Student: Which surface of the target does this nanobody cover?

Tutor: A helical face and neighbouring loop of Arabidopsis thaliana mitochondrial Rho GTPase 3 (MIRO3). All structures and binding outcomes here are predictions, with no measurements behind them.

Student: The target sequence is: RKVVQCFVFGPKNAGKSALLNQFIGRSYDDDSNNNNGSTDEHYAVNMVKEPGVISDTDKTLVLKEVRIKDDGFMLSKEALAACDVAIFIYDSSDEYSWNRAVDMLAEVATIAKDSGYVFPCLMVAAKTDLDPFPVAIQESTRVTQDIGIDAPIPISSKLGDVSNLFRKILTAAEN

The starting nanobody, numbered sequentially, is: QLQLQESGPGLVKPSETLSLTCTVSGGSISSGSYYWGWIRQPPGKGLEWIGHIWYSGRTYYNPSLKSRVTISVDTSKNQFSLKLSSVTAADTAVYYCAREGIWGDYFDSRGQGTLVTVSS

Backbone model:
């Protein structure tokens, strides 16, 4: 019934496209409309059923991969108007990936503040089946505490199940 | 329209410090949407990324050069700079300053480049 728009940020090769593909693989209605000619945006849509004690779980989750190509297009405040939750995916084995995701989060937060938009931000640690970069856990814990957000949510490509992430996205959107 | 212009000495003696400044016009260096970086091309070789800086002062450097590189930003002058210490002949190259978007994987602008020769 309610549609939750989740914007997916993160550096190249962090796992954004893999996440969207896993999400589509769980959907029977995988592309109702595709606006791929104007902004090079990538959408994934699925229904997410709430398993908890409250059964009002008939929600549509849209994952929108934010990619900017060709013309140096900046992320605009108008683009963020539809954002209900922002996630920032990084490769947990790559310190540069982590640092880039932190910078992206900081800039999104600045744009949102300047525009009067308020939405939760989540960090997602991808590729946790690989060895993390040195000090990854200490650094991510310290930074997320300093920013005032939750510790990064781990996902692993080997398990193929990201349902915990989708549940946390929906929970964040409700608050 | 955005313009980037390198400036600095074209000749540097071995063991000294190479110092270049990039002046940005037609855009603000204070934007959080962009990194400001340096790349170089040694004669007959491909492009090599040196590093970049965000307007906040946060830097990332090519690991092979990290011990010798300092990139800094002066937002009041709309400039950023490169210092490369302890140069050798291997550091002879055309140096470019460039803008890179933090949202994507490509440089959207760079300067004309300036040749820096390391020679006795």
């Amino acid at each position: 019934r309610k549609v939750v728009q989740c914007f997916v940020f993160g550096p190249k090769n962090a796992g954004k496209s893999a996440l969207l593909n896993q999400f589509i693989g769980r959907s029977y209605d995988d592309d109702s409309n595709n606006n791929n000619g104007s902004t090079d945006e990538h959408y994934a849509v699925n229904m997410v059923k709430e398993p908890g004690v409250i059964s009002d779980t008939d929600k549509t989750l849209v994952l929108k991969e934010v990619r900017i190509k060709d013309d140096g297009f900046m992320l605009s405040k108008e683009a963020l108007a539809a954002c209900d939750v922002a996630i920032f995916i990084y490769d947990s084995s790559d310190e540069y990936s982590w640092n880039r995701a932190v910078d992206m989060l900081a800039e999104v937060a600045t744009i949102a503040k300047d525009s009067g938009y308020v939405f939760p931000c989540l960090m997602v640690a991808a590729k946790t089946d690989l060895d993390p970069f040195p000090v990854a856990i200490q650094e991510s814990t310290r930074v997320t505490q300093d920013i005032g957000i939750d510790a990064p949510i781990p996902i692993s490509s080997k398990l193929g199940d990201v349902s915990n992430l989708f549940r946390k996205i929906l929970t964040a959107a409700e608050n | 329209q955005l313009q980037l212009q390198e400036s600095g000495p074209g000749l540097v003696k071995p063991s000294e410090t190479l110092s270049l400044t990039c002046t940005v016009s037609g855009g603000s260096i204070s934007s959080g949407s962009y990194y400001w970086g340096w790349i170089r091309q040694p004669p007959g070789k491909g492009l090599e990324w040196i590093g970049h800086i965000w307007y906040s002062g946060r830097t990332y450097y090519n690991p092979s050069l990290k011990s010798r590189v300092t990139i800094s930003v002066d937002t009041s002058k709309n400039q950023f700079s490169l210092k490369l210490s302890s140069v050798t002949a291997a550091d002879t190259a055309v140096y470019y300053c460039a803008r890179e978007g933090i949202w994507g994987d490509y440089f959207d602008s760079r300067g004309q480049g300036t040749l820096v020769t390391v020679s006795s």

In the first trial, what's phenylalanine in place of binder Tyr106 likely to do to binding?

Tutor: The tyrosine hydrogen-bonds to the backbone of target Asp70, Asp71 and Gly72. Predicted binding diminishes. No reliable pose emerges, so blaming the missing hydroxyl is an inference.

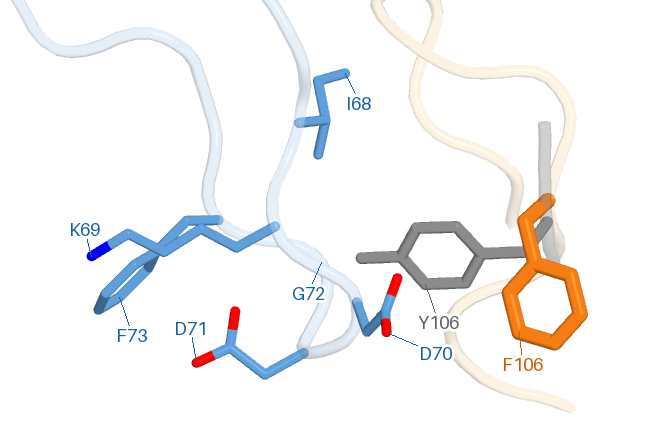
Binder Tyr106 (gray) becomes phenylalanine (orange) beside target Asp70, Asp71 and Gly72 (blue). Here and below, any dashes link polar atoms that lie close in one sampled model; some don't hold up in repeat predictions, and the text doesn't count them.

Student: Would phenylalanine in place of Trp103, with tryptophan in place of Tyr106, leave binding unaffected?

Tutor: Trp103 nestles among target Phe9, Ile68, Leu75, Met104 and Glu107, while Tyr106 holds the loop. Yes, predicted binding is essentially unaffected. Phenylalanine keeps those partners and adds Val108; Trp106 trades hydrogen bonds for packing against target residues 36 to 38. Gains and losses may cancel.

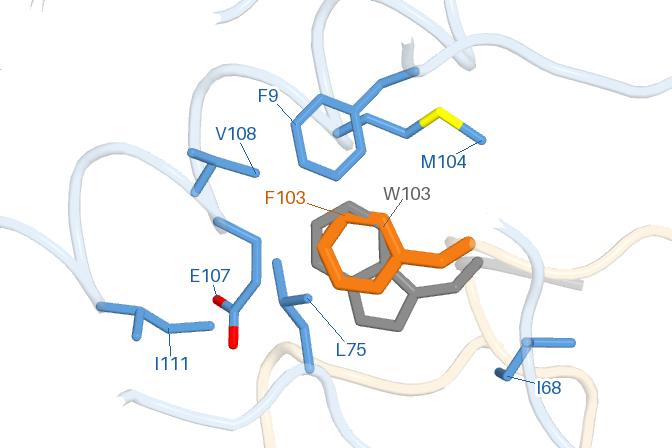
Phenylalanine replaces binder Trp103 among target Phe9, Leu75 and Met104.

Student: Would you keep arginine in place of Ser33 with methionine in place of Trp103?

Tutor: Ser33 touches target Met74, and Trp103 fills that largely hydrophobic pocket. Drop them; predicted binding suffers. The binder's placement becomes uncertain, and neither mutation can be blamed alone.

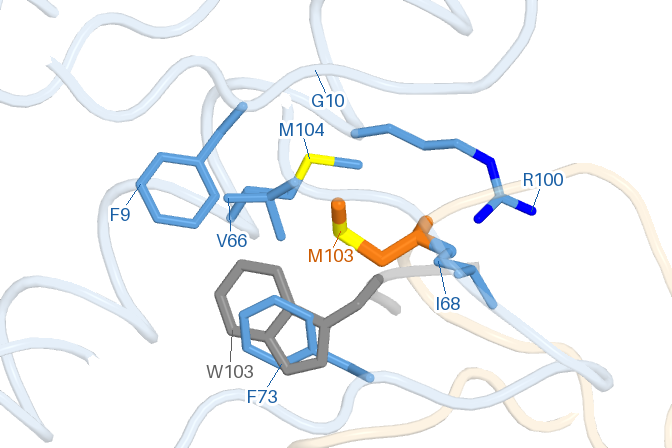
Methionine replaces binder Trp103 near target Phe9, Ile68 and Met104.

Student: Determine whether binding rises with threonine in place of Gly101 and asparagine in place of Gly104.

Tutor: Both glycines make backbone hydrogen bonds to target Arg100. Yes, predicted binding rises greatly, making this the best design so far. Thr101 grazes target Phe73 and Arg100, Asn104 meets target Ile68, and binder Tyr35 gains a hydrogen bond to Arg100. Replacing two flexible glycines may also steady this loop, CDR3.

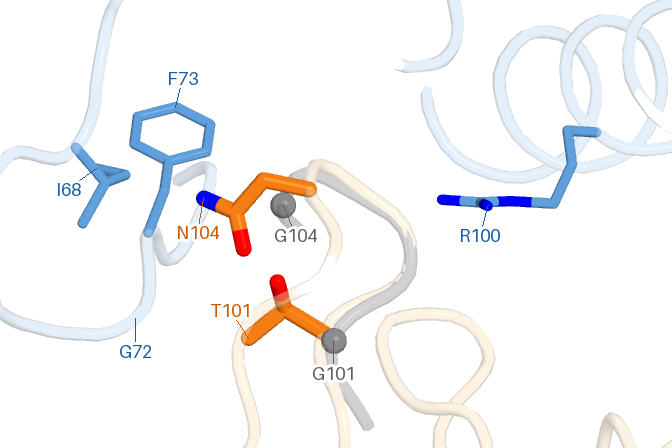
Threonine and asparagine replace binder Gly101 and Gly104 near target Ile68, Phe73 and Arg100.

Student: Do phenylalanine in place of Trp103, aspartate in place of Asn104 and tryptophan in place of Tyr106 render that design less effective?

Tutor: The old residues touch the target's pocket, Ile68, and Asp70 and Asp71, respectively. No, it's predicted to be about equally effective, so they aren't adopted. Asp104 and Trp106 both hydrogen-bond to target Ile68's backbone, perhaps offsetting the smaller ring at 103.

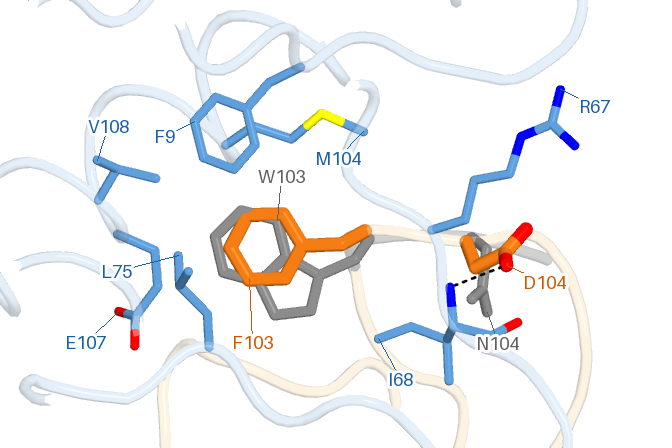
Phenylalanine and aspartate replace binder Trp103 and Asn104 near target Phe9 and Ile68.

Student: What are asparagine in place of Ser67 and glutamate in place of Asp105 likely to do?

Tutor: Framework Ser67 has no lasting target contact; Asp105 forms a salt bridge with target Arg100. Little change is predicted, and neither is carried forward. Glutamate preserves the charge and the bridge, which probably explains it.

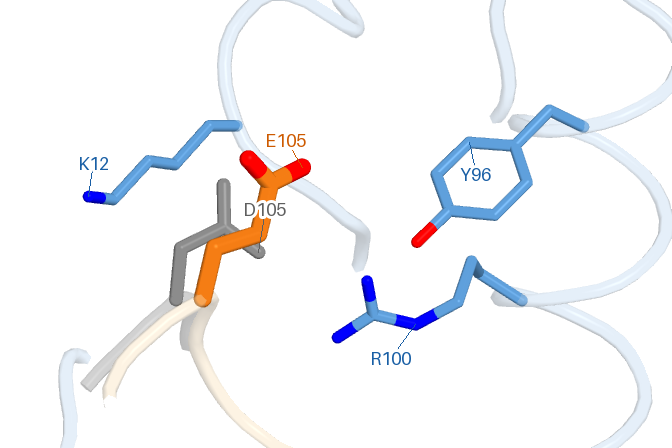
Glutamate replaces binder Asp105 near target Lys12, Tyr96 and Arg100.

Student: On the best design so far, would phenylalanine in place of Trp103 and tryptophan in place of Tyr106 leave binding unaffected?

Tutor: Trp103 occupies the pocket, and Tyr106 hydrogen-bonds to target Asp71. No, predicted binding drops. Phe103 stays in the pocket, but Trp106 touches only target Asn36. The same pair is neutral alongside Asp104, suggesting that neighbours matter.

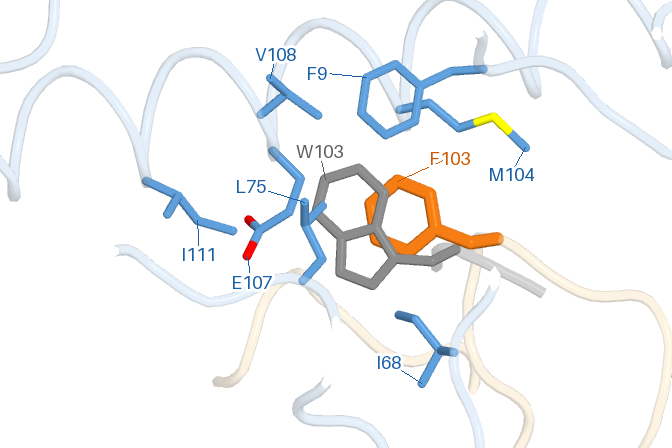
Phenylalanine replaces binder Trp103 among target Phe9, Ile68 and Val108.

Student: Would you keep arginine in place of Thr101 with glutamate in place of Asp105?

Tutor: Thr101 brushes target Phe73 and Arg100; Asp105 pairs with that arginine. Drop them; predicted binding suffers badly, with no dependable pose. Since Glu105 is tolerated earlier, bulky, positive Arg101 is the likelier problem in this setting.

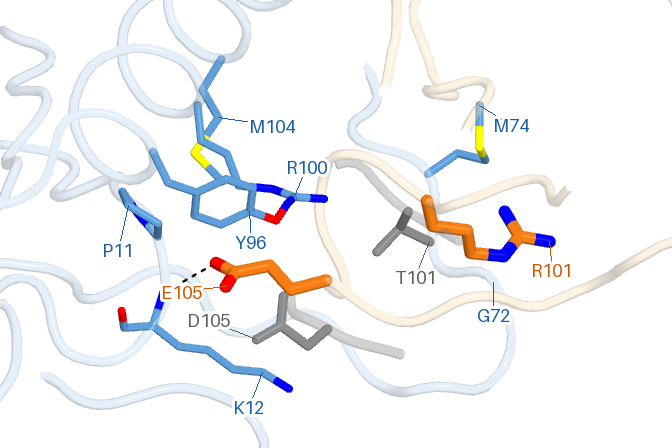
Arginine and glutamate replace binder Thr101 and Asp105 near target Lys12, Gly72 and Arg100.

Student: Determine whether binding rises with just phenylalanine in place of Trp103.

Tutor: Tryptophan's pocket here includes target Phe73. No, predicted binding falls. Phenylalanine loses Phe73 while keeping the other partners, so it may fill the space less fully.

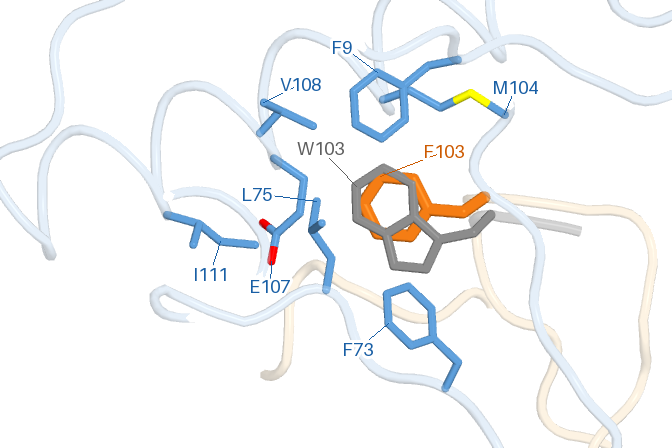
Phenylalanine replaces binder Trp103 among target Phe9, Phe73 and Leu75.

Student: Do serine in place of Gly37 and glutamates in place of Asn104 and Asp105 render the binder less effective?

Tutor: Gly37 has no stable partner, Asn104 touches target Ile68, and Asp105 bridges to target Arg100. No, it's predicted to be more effective, and all three stay. Glu104 makes only glancing contacts, Glu105 hydrogen-bonds to target Lys12's backbone, and binder Glu100 takes over the salt bridge. This wider polar network may explain the gain.

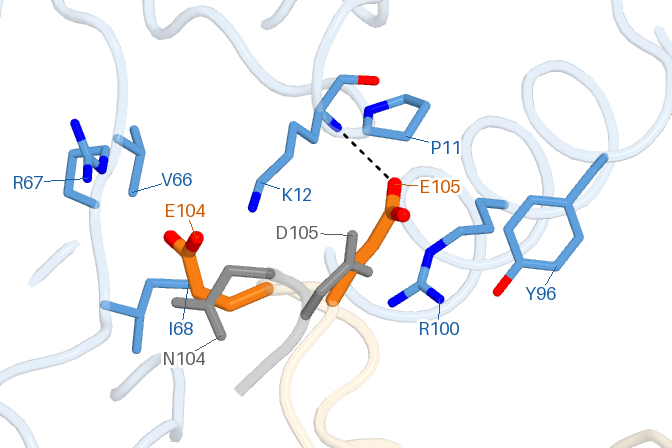
Glutamates replace binder Asn104 and Asp105 near target Lys12, Ile68 and Arg100.

Student: Take histidine in place of Tyr34, asparagine in place of Ser67, arginine in place of Thr101, phenylalanine in place of Trp103 and glutamate in place of Tyr106. What are they likely to do?

Tutor: Tyr34 touches target Met74, Thr101 and Tyr106 touch target Phe73, Trp103 fills the pocket, and Ser67 has no partner. They enhance predicted binding, so all five carry forward. Arg101 lies against target Gly72 and retains a backbone hydrogen bond to target Arg100. Phe103 holds the pocket, while the other three lack steady contacts. These contacts don't explain the gain.

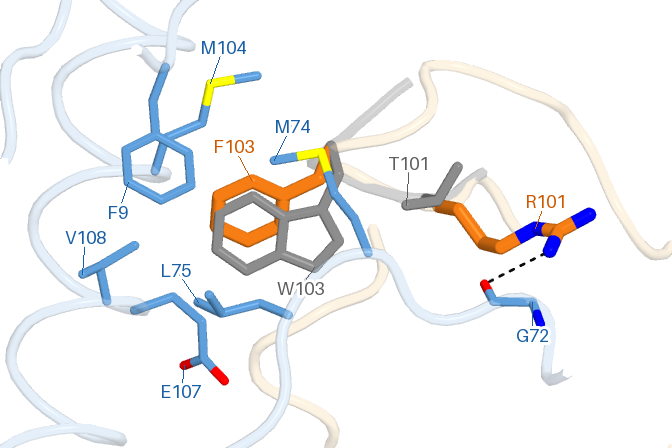
Arginine and phenylalanine replace binder Thr101 and Trp103 near target Phe9, Gly72 and Met104.

Student: Is it true that aspartate in place of Tyr35 and isoleucine in place of Glu104 would leave binding unaffected?

Tutor: Tyr35 rests on target Arg100 and hydrogen-bonds to target Asp103; Glu104 skims target Lys12, Phe73 and Met74. No, predicted binding drops sharply, leaving no trustworthy pose. Swapping a ring for a negative charge near Asp103 plausibly hurts, though isoleucine may contribute.

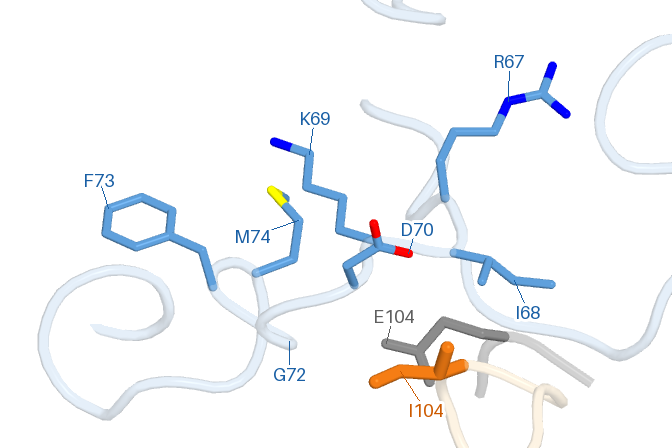
Isoleucine replaces binder Glu104 near target Ile68, Phe73 and Met74.

Student: Would you keep histidine in place of Trp54?

Tutor: Trp54 covers target Asp103 and Ala106. Drop it; predicted binding suffers. Histidine makes no lasting contact, probably being too small to cover that patch of helix.

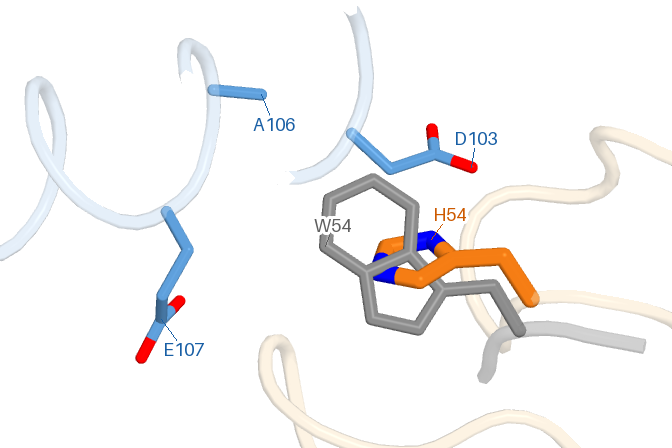
Histidine replaces binder Trp54 near target Asp103, Ala106 and Glu107.

Student: Determine whether binding rises with tyrosine in place of His34 and methionine in place of Ile102.

Tutor: His34 has no steady partner; Ile102's backbone hydrogen-bonds to target Arg100. Yes, predicted binding rises slightly, and both stay. Met102 keeps that bond and lies along target Asp103, Met104 and Glu107, while Tyr34 gains no contact. The added packing may help, though the mutations aren't tested separately.

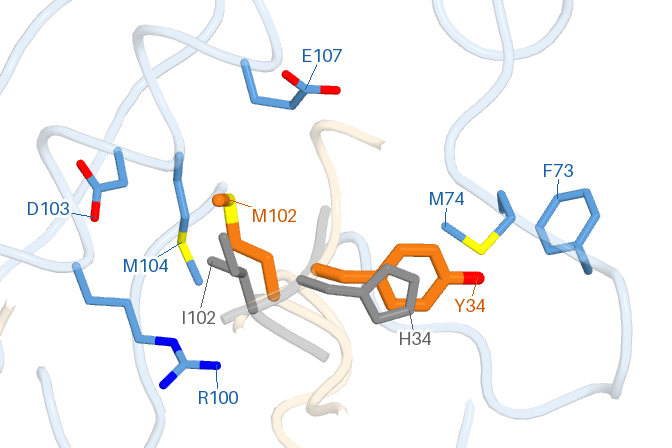
Tyrosine and methionine replace binder His34 and Ile102, shown with target Met74, Asp103 and Met104.

Student: Which design is best overall?

Tutor: That one, with a confidently modelled interface and predicted binding far better than the start: QLQLQESGPGLVKPSETLSLTCTVSGGSISSGSYYWSWIRQPPGKGLEWIGHIWYSGRTYYNPSLKNRVTISVDTSKNQFSLKLSSVTAADTAVYYCARERMFEEEFDSRGQGTLVTVSS

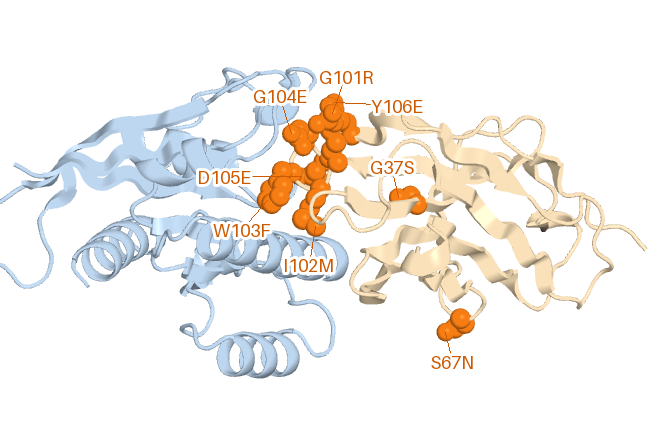
The final complex shows the target in pale blue, the binder in pale orange and changed side chains as orange spheres.

Student: What does this target want from a binder?

Tutor: The predictions favor aromatics over the helix: binder Tyr35, Trp54 and Tyr60, with Arg58 pairing with target Asp103. In CDR3, they favor replacing the glycines at 101 and 104 together, perhaps methionine at 102, and glutamates at 100 and 105 facing target Arg100 and Lys12. Binder position 103 should offer the hydrophobic pocket an aromatic ring; tryptophan beats phenylalanine in the only isolated comparison, though the best design carries phenylalanine.

They disfavor shrinking Trp54 and, less certainly, putting an acid at 35 or methionine at 103. Arg101 and the loss of Tyr106 each appear in both losing and winning designs, so judge them together with their neighbours.